Client: The target is a VRR-NUC domain-containing protein.

Target sequence: MREKVVEQKLVSEVKKRGGICPKWVSPSFGGVPDRLVFLPKGKFGMVEVKAPGGKPRLLQVTRHKMFDGLGFKVHVLDSIEKIGEVLDAIETT

Starting nanobody: QVQLVESGGALVQPGGSLRLSCAASGFIFPPIYVRWYRQAPGKEREWVAGMVMMNGITSYEDSVKGRFTISRDDARNTVYLQMNSLKPEDTAVYYCNVISFGQYWGQGTQVTVSS

Predicted structure:
Amino acid sequence: MREKVVEQKLVSEVKKRGGICPKWVSPSFGGVPDRLVFLPKGKFGMVEVKAPGGKPRLLQVTRHKMFDGLGFKVHVLDSIEKIGEVLDAIETT
Amino acid sequence: QVQLVESGGALVQPGGSLRLSCAASGFIFPPIYVRWYRQAPGKEREWVAGMVMMNGITSYEDSVKGRFTISRDDARNTVYLQMNSLKPEDTAVYYCNVISFGQYWGQGTQVTVSS
Repeated sequence: MREKVVEQKLVSEVKKRGGICPKWVSPSFGGVPDRLVFLPKGKFGMVEVKAPGGKPRLLQVTRHKMFDGLGFKVHVLDSIEKIGEVLDAIETT
Repeated sequence: QVQLVESGGALVQPGGSLRLSCAASGFIFPPIYVRWYRQAPGKEREWVAGMVMMNGITSYEDSVKGRFTISRDDARNTVYLQMNSLKPEDTAVYYCNVISFGQYWGQGTQVTVSS
């Protein structure tokens, strides 16, 4: 299963929950998560999408630690089956 | 250093209007999400409205839809909340919240709707 398939399913599932899931483009800051997730009632999360079994690159791990230190968990999503629990976690923020 | 300053809160009669401002300074990275929250006495802080900065999409809590409008002036690094048809239940301290490689809160501005 390719990373793009996981990403496309994430976008679809966010939309089903009434949210939007745009790509994050940051020209001034590399290694940011692939996707931002905005869910109803102002809920917000960050998602790094990987192919099944894929791991974040070194720069991405550094950025994830930075965001975690600021109080934002970056969710690493490497399977369609995990999408529900990731979105549930974002809804509890 | 990052600063958010809300302004525009006042005492108004029911049916009146106010425009709140959230002026931002000191950010190194562009804002991702700007939100307005409010907290009435004895209640928990609740989300009111939000703007996704990369594409300008806005969202509103159901009780304020059609009455409140969030907008921005990028030249002034300011986000606004236009509040029309104000009701006594809108009485609260209104807070600006900014997500931009961190989460930041303003000090709040008091809105009181009373006859």

Consultant: All structures and binding outcomes discussed here are computed rather than measured.

Client: Numbering each chain sequentially, what does isoleucine 99 to tryptophan do in the binder's CDR3?

Consultant: It is predicted to be strongly deleterious. Ile99 rests against the target's Phe44 and Phe72, whereas the tryptophan candidate has no reliable docked position. The large indole probably cannot fit where the compact isoleucine does. The starting design remains the parent.

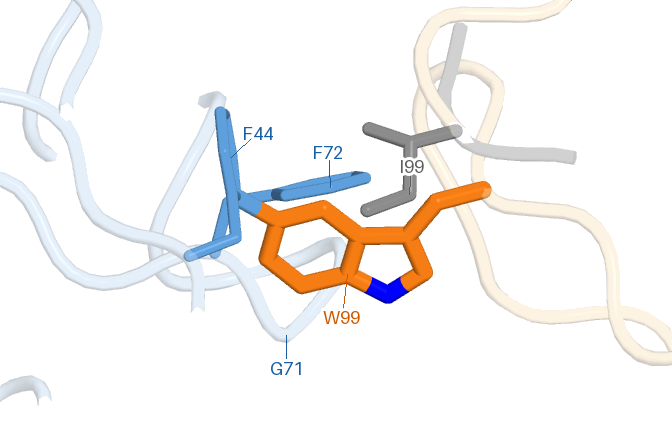
Isoleucine 99 to tryptophan near target Phe44, Gly71 and Phe72, with the old side chain gray, the new one orange and the target's residues blue. Each close-up shows one of several predicted models, with close polar atoms joined by dashes; the text goes by what most predictions agree on, which may be fewer bonds.

Client: What about isoleucine 57 to tyrosine, in CDR2?

Consultant: This edit is predicted to be beneficial, and the candidate becomes the parent. Both side chains lie against the target's Ile20, so the gain involves no new partner. A broad ring may cover that hydrophobic loop residue better than a branched chain does.

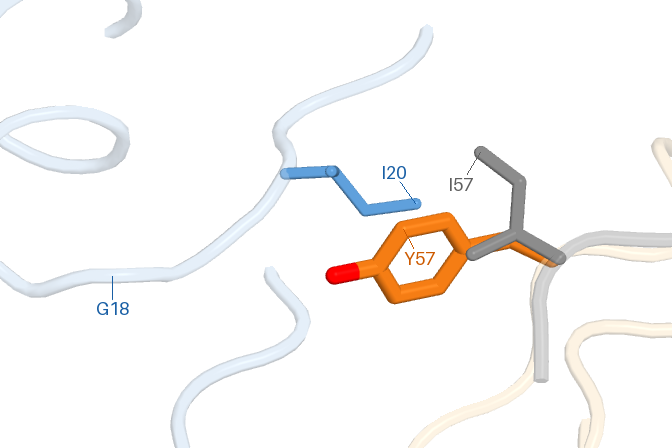
Isoleucine 57 to tyrosine, with target Gly18 and Ile20.

Client: And phenylalanine 101 to tyrosine, in CDR3?

Consultant: The prediction is strongly deleterious. In the parent, Phe101 nestles among the target's Trp24, Phe29 and Phe67, but with tyrosine no convincing complex forms. The only addition is a hydroxyl, which may be crowded or lack a hydrogen-bond partner in this aromatic cluster. Phe101 stays.

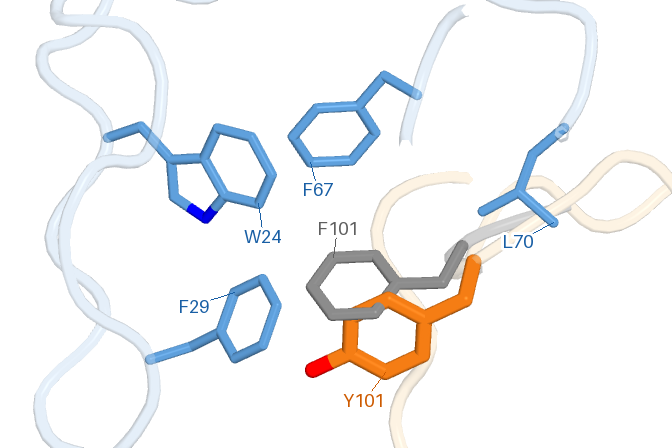
Phenylalanine 101 to tyrosine, overlaid on the parent's pose, with target Trp24, Phe29, Phe67 and Leu70.

Client: How does glycine 102 to tyrosine fare, next door?

Consultant: It is predicted to be deleterious, so the parent is unchanged. Gly102 only grazes the target's Leu70 and Phe72, while tyrosine settles against Leu70. That added packing does not pay off, perhaps because CDR3 needs glycine's backbone freedom to position its neighbors.

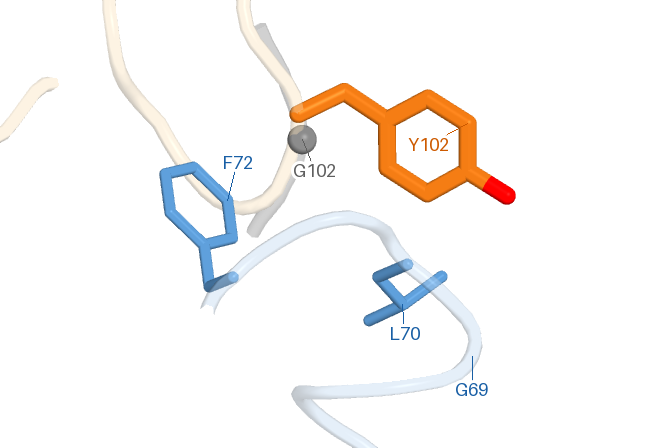
Glycine 102 to tyrosine, with target Gly69, Leu70 and Phe72.

Client: Suppose tyrosine 33 to arginine, in CDR1, comes with asparagine 55 to glycine, in CDR2?

Consultant: Together they are predicted to be strongly deleterious, and neither is kept. Tyr33 lies across the target's Phe38, Gly42 and Phe44, while Asn55 just brushes Ile20 and Pro22. The candidate has no dependable binding geometry. Putting a charge on that largely hydrophobic strand surface is a plausible cause, but the two edits cannot be separated here.

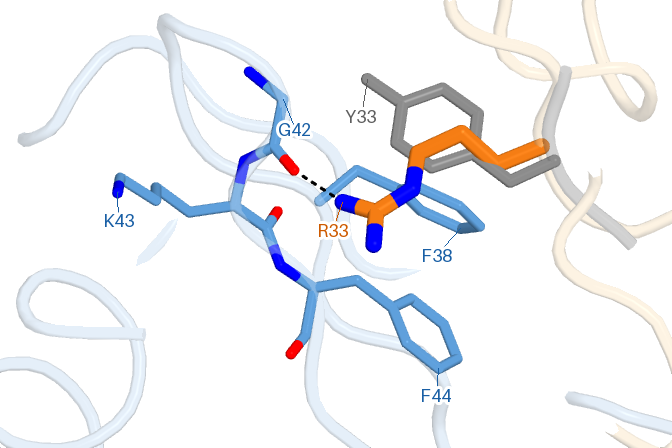
Tyrosine 33 to arginine, with target Phe38, Gly42, Lys43 and Phe44.

Client: What comes of phenylalanine 29 to glycine, in CDR1, along with tyrosine 57 to phenylalanine?

Consultant: The pair is predicted to be deleterious, and the parent stands. The binder's Phe29 meets a target residue that happens to be Phe29 too, and glycine keeps no consistent contact. At position 57, phenylalanine still reaches the target's Ile20. The lost ring pairing looks the likelier cause, though this candidate alone cannot settle it.

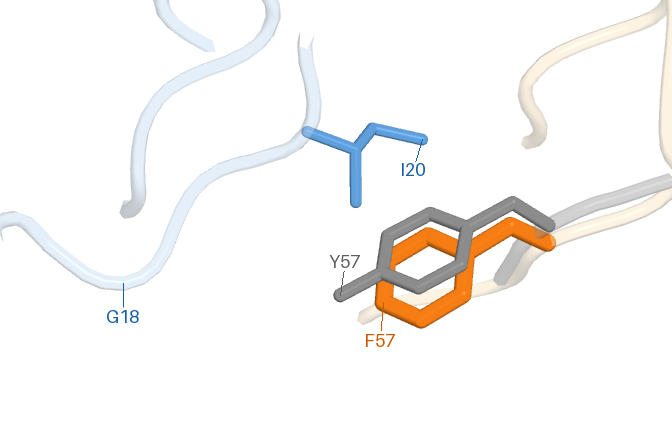
Tyrosine 57 to phenylalanine, with target Gly18 and Ile20.

Client: And tyrosine 57 to phenylalanine by itself?

Consultant: Alone, it is predicted to be neutral, so the parent keeps Tyr57. Either ring covers the target's Ile20, suggesting that the hydroxyl matters little. This also points to the binder's Gly29 as the source of the previous candidate's loss.

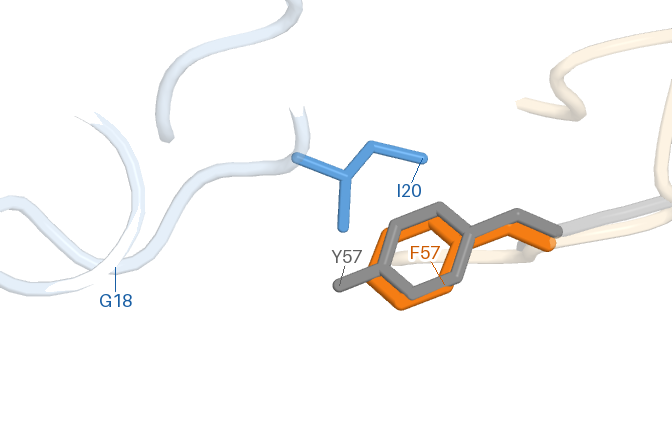
Tyrosine 57 to phenylalanine as a single edit, with target Gly18 and Ile20.

Client: How about arginine 35 to lysine, in CDR1, plus glutamine 103 to isoleucine, in CDR3?

Consultant: The combination is predicted to be beneficial, and both edits enter the parent. Like arginine, Lys35 sits against the target's Gly42 and hydrogen-bonds to its backbone. Ile103 makes hydrophobic contact with the target's Phe72, which glutamine hardly reaches, and the binder's Ile32 picks up target Phe38. A slimmer donor or the extra packing could explain the gain, so neither edit gets sole credit.

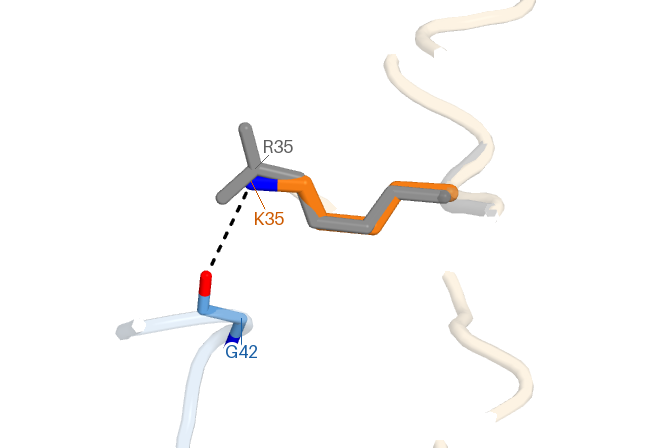
Arginine 35 to lysine, with target Gly42.

Client: What happens with isoleucine 99 to leucine?

Consultant: A strongly deleterious effect is predicted, so Ile99 stays. Leucine still touches the target's Phe44 and Phe72. However, the binder's Phe101 loses target Trp24, which the binder's Phe29 now contacts. Moving a branch point apparently disturbs the surrounding loops. Taken with the tryptophan result, this suggests that the site needs isoleucine's particular shape as well as its hydrophobicity.

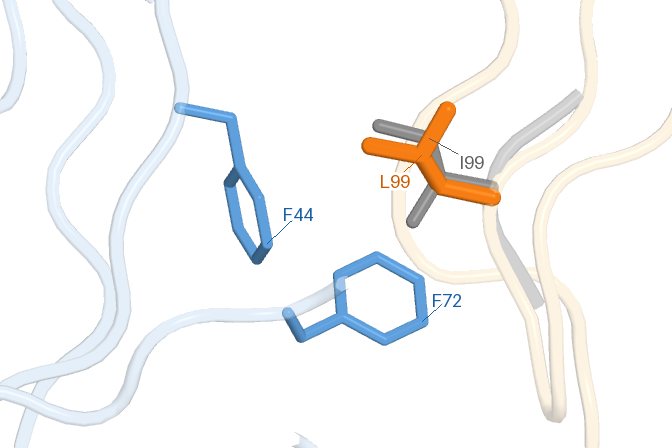
Isoleucine 99 to leucine, with target Phe44 and Phe72.

Client: And methionine 54 to isoleucine, in CDR2?

Consultant: That is predicted to be deleterious and is not carried forward. Both residues lean on the target's Pro22, so the contacts do not explain the drop. Methionine's long, flexible chain may follow this surface better than one that branches next to the backbone.

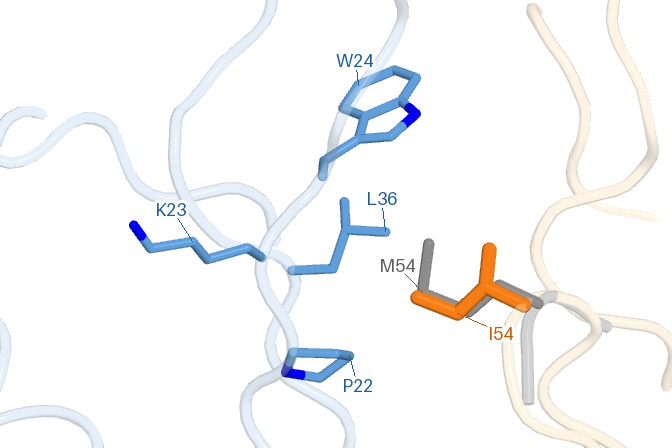
Methionine 54 to isoleucine, with target Pro22, Lys23, Trp24 and Leu36.

Client: Where does phenylalanine 101 to valine lead?

Consultant: To a candidate in which the edit is predicted to be strongly deleterious. In this parent, Phe101 touches the target's Trp24, Phe29, Met66 and Phe67. Valine keeps Met66 and adds Leu70 but gives up the aromatic partners. The binder's Phe29 gains target Trp24, while its Ile32 loses target Phe38. Given the tyrosine result too, the cluster seems to need a full, nonpolar ring. Phe101 is retained.

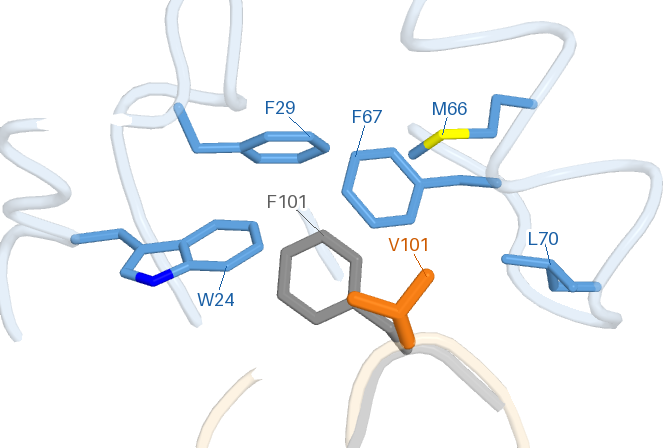
Phenylalanine 101 to valine, with target Trp24, Phe29, Met66, Phe67 and Leu70.

Client: What is the effect of methionine 54 to valine?

Consultant: It is predicted to be strongly deleterious, leaving Met54 in place. Valine still meets the target's Pro22, but the binder's Ile32 loses target Phe38. Valine branches like isoleucine, is shorter and fares worse, which fits the idea that reach and flexibility matter here.

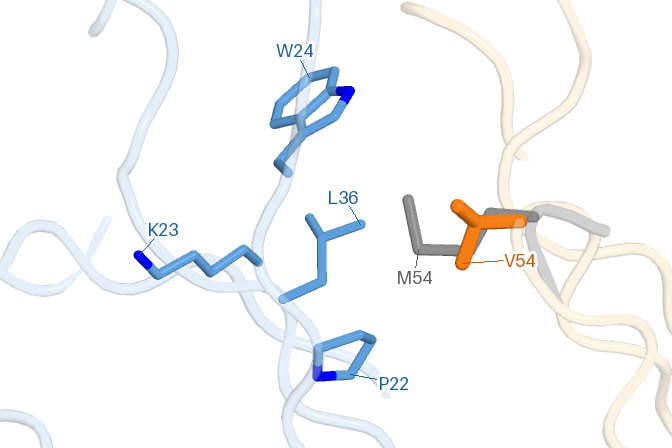
Methionine 54 to valine, with target Pro22, Lys23, Trp24 and Leu36.

Client: How does tyrosine 33 to phenylalanine turn out?

Consultant: Strongly deleterious, according to the prediction, so Tyr33 remains. Tyrosine spans the target's Phe38, Gly42 and Phe44, yet without its hydroxyl the binder finds no trustworthy placement. Those contacts do not show why, as no hydrogen bond is evident for it. A hydrophobic ring alone seems insufficient, and this sensitivity means arginine could account for the earlier paired loss.

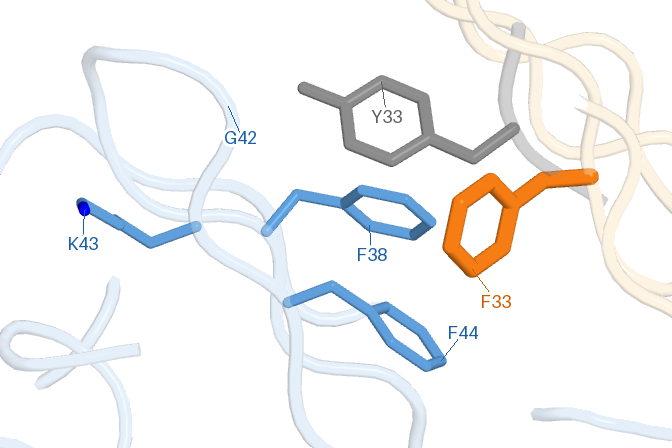
Tyrosine 33 to phenylalanine, with target Phe38, Gly42, Lys43 and Phe44.

Client: What about the binder's phenylalanine 29 to histidine?

Consultant: The edit is predicted to be beneficial, making this candidate the parent. His29 preserves the contact with the target's Phe29, and the binder's Met54 now also reaches target Trp24. Unlike glycine, histidine still offers a flat ring, and its smaller, more polar form may let the neighboring loops settle better.

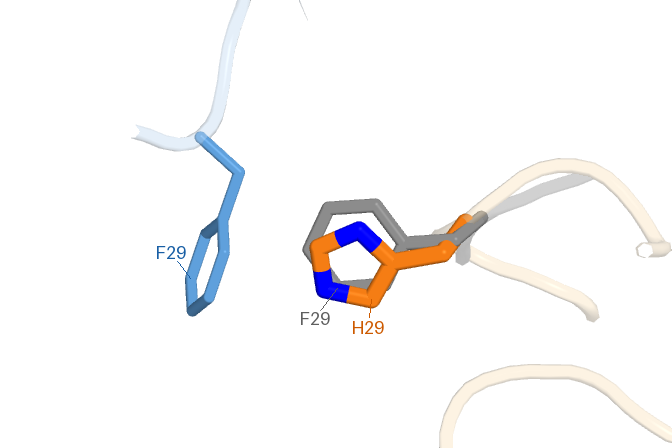
Binder phenylalanine 29 to histidine, with target Phe29.

Client: And glycine 102 to leucine?

Consultant: This is predicted to be strongly deleterious, and Gly102 stays. Like tyrosine, leucine replaces glycine's faint contacts with packing against the target's Leu70. It is smaller than tyrosine yet costs more, albeit in a different parent, so bulk alone is a poor explanation. Both results fit a loop that prefers no side chain here.

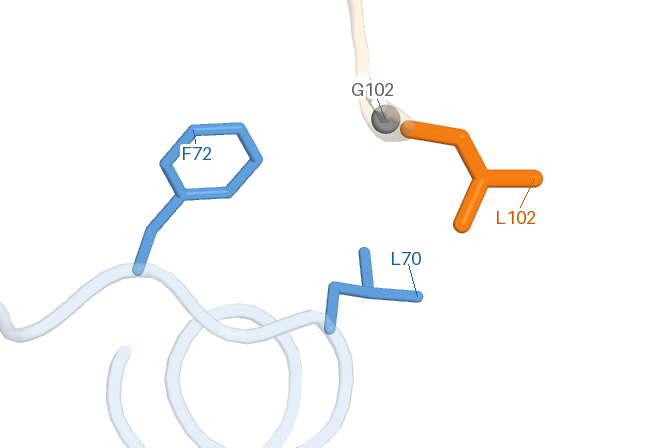
Glycine 102 to leucine, with target Leu70 and Phe72.

Client: What does isoleucine 103 to asparagine do?

Consultant: Its predicted effect is neutral, and the parent keeps Ile103. Asparagine only skims the target's Phe72, where isoleucine sits firmly, so that packing seems to add little. This hints that Lys35 supplied the earlier joint gain, although no candidate carries that edit alone.

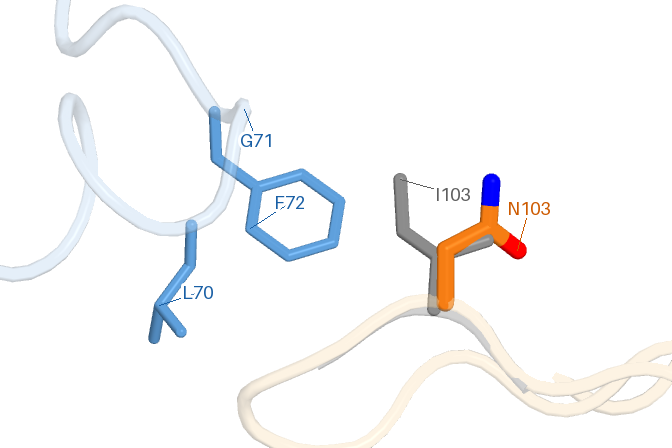
Isoleucine 103 to asparagine, with target Leu70, Gly71 and Phe72.

Client: Which design comes out best overall?

Consultant: The current parent, which carries phenylalanine 29 to histidine, arginine 35 to lysine, isoleucine 57 to tyrosine and glutamine 103 to isoleucine. It is predicted to be a large improvement on the start, with a confidently modelled interface.

Its sequence: QVQLVESGGALVQPGGSLRLSCAASGFIHPPIYVKWYRQAPGKEREWVAGMVMMNGYTSYEDSVKGRFTISRDDARNTVYLQMNSLKPEDTAVYYCNVISFGIYWGQGTQVTVSS

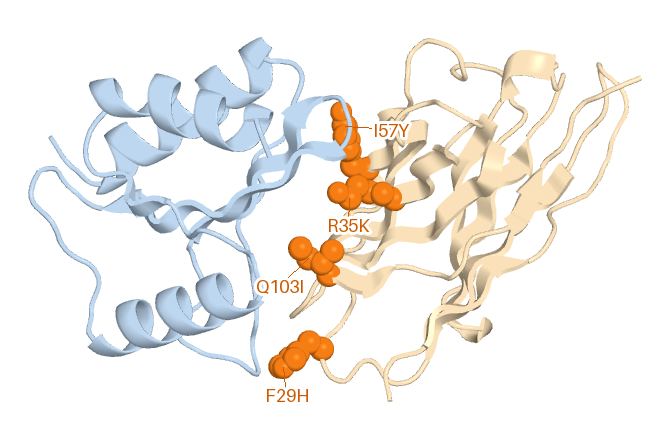
The whole final complex, with the target pale blue, the binder pale orange and the side chains that differ from the start as orange spheres.

Client: So what does this target want from a binder?

Consultant: The predictions favor closely fitted side chains on a largely aromatic, hydrophobic surface. Three binder residues appear to carry the interface: Phe101 among the target's Trp24, Phe29, Met66 and Phe67; Ile99 against its Phe44 and Phe72; and Tyr33, hydroxyl included, across its Phe38, Gly42 and Phe44.

Around them, the predictions favor a flexible Met54 against the target's Pro22 and Trp24, an aromatic ring at 57 over its Ile20, and a ring at 29, preferably histidine, against its Phe29. Lys35 suits the hydrogen bond to the target's Gly42 backbone, while binder position 103 accepts either isoleucine or asparagine. The binder's Ile32, Val52 and framework Trp47 also touch the target, but their preferences are untested.

The predictions argue against even conservative edits at binder positions 33, 99 and 101, against isoleucine or valine at 54, against removing the ring at 29, and against replacing Gly102 to gain contact with the target's Leu70.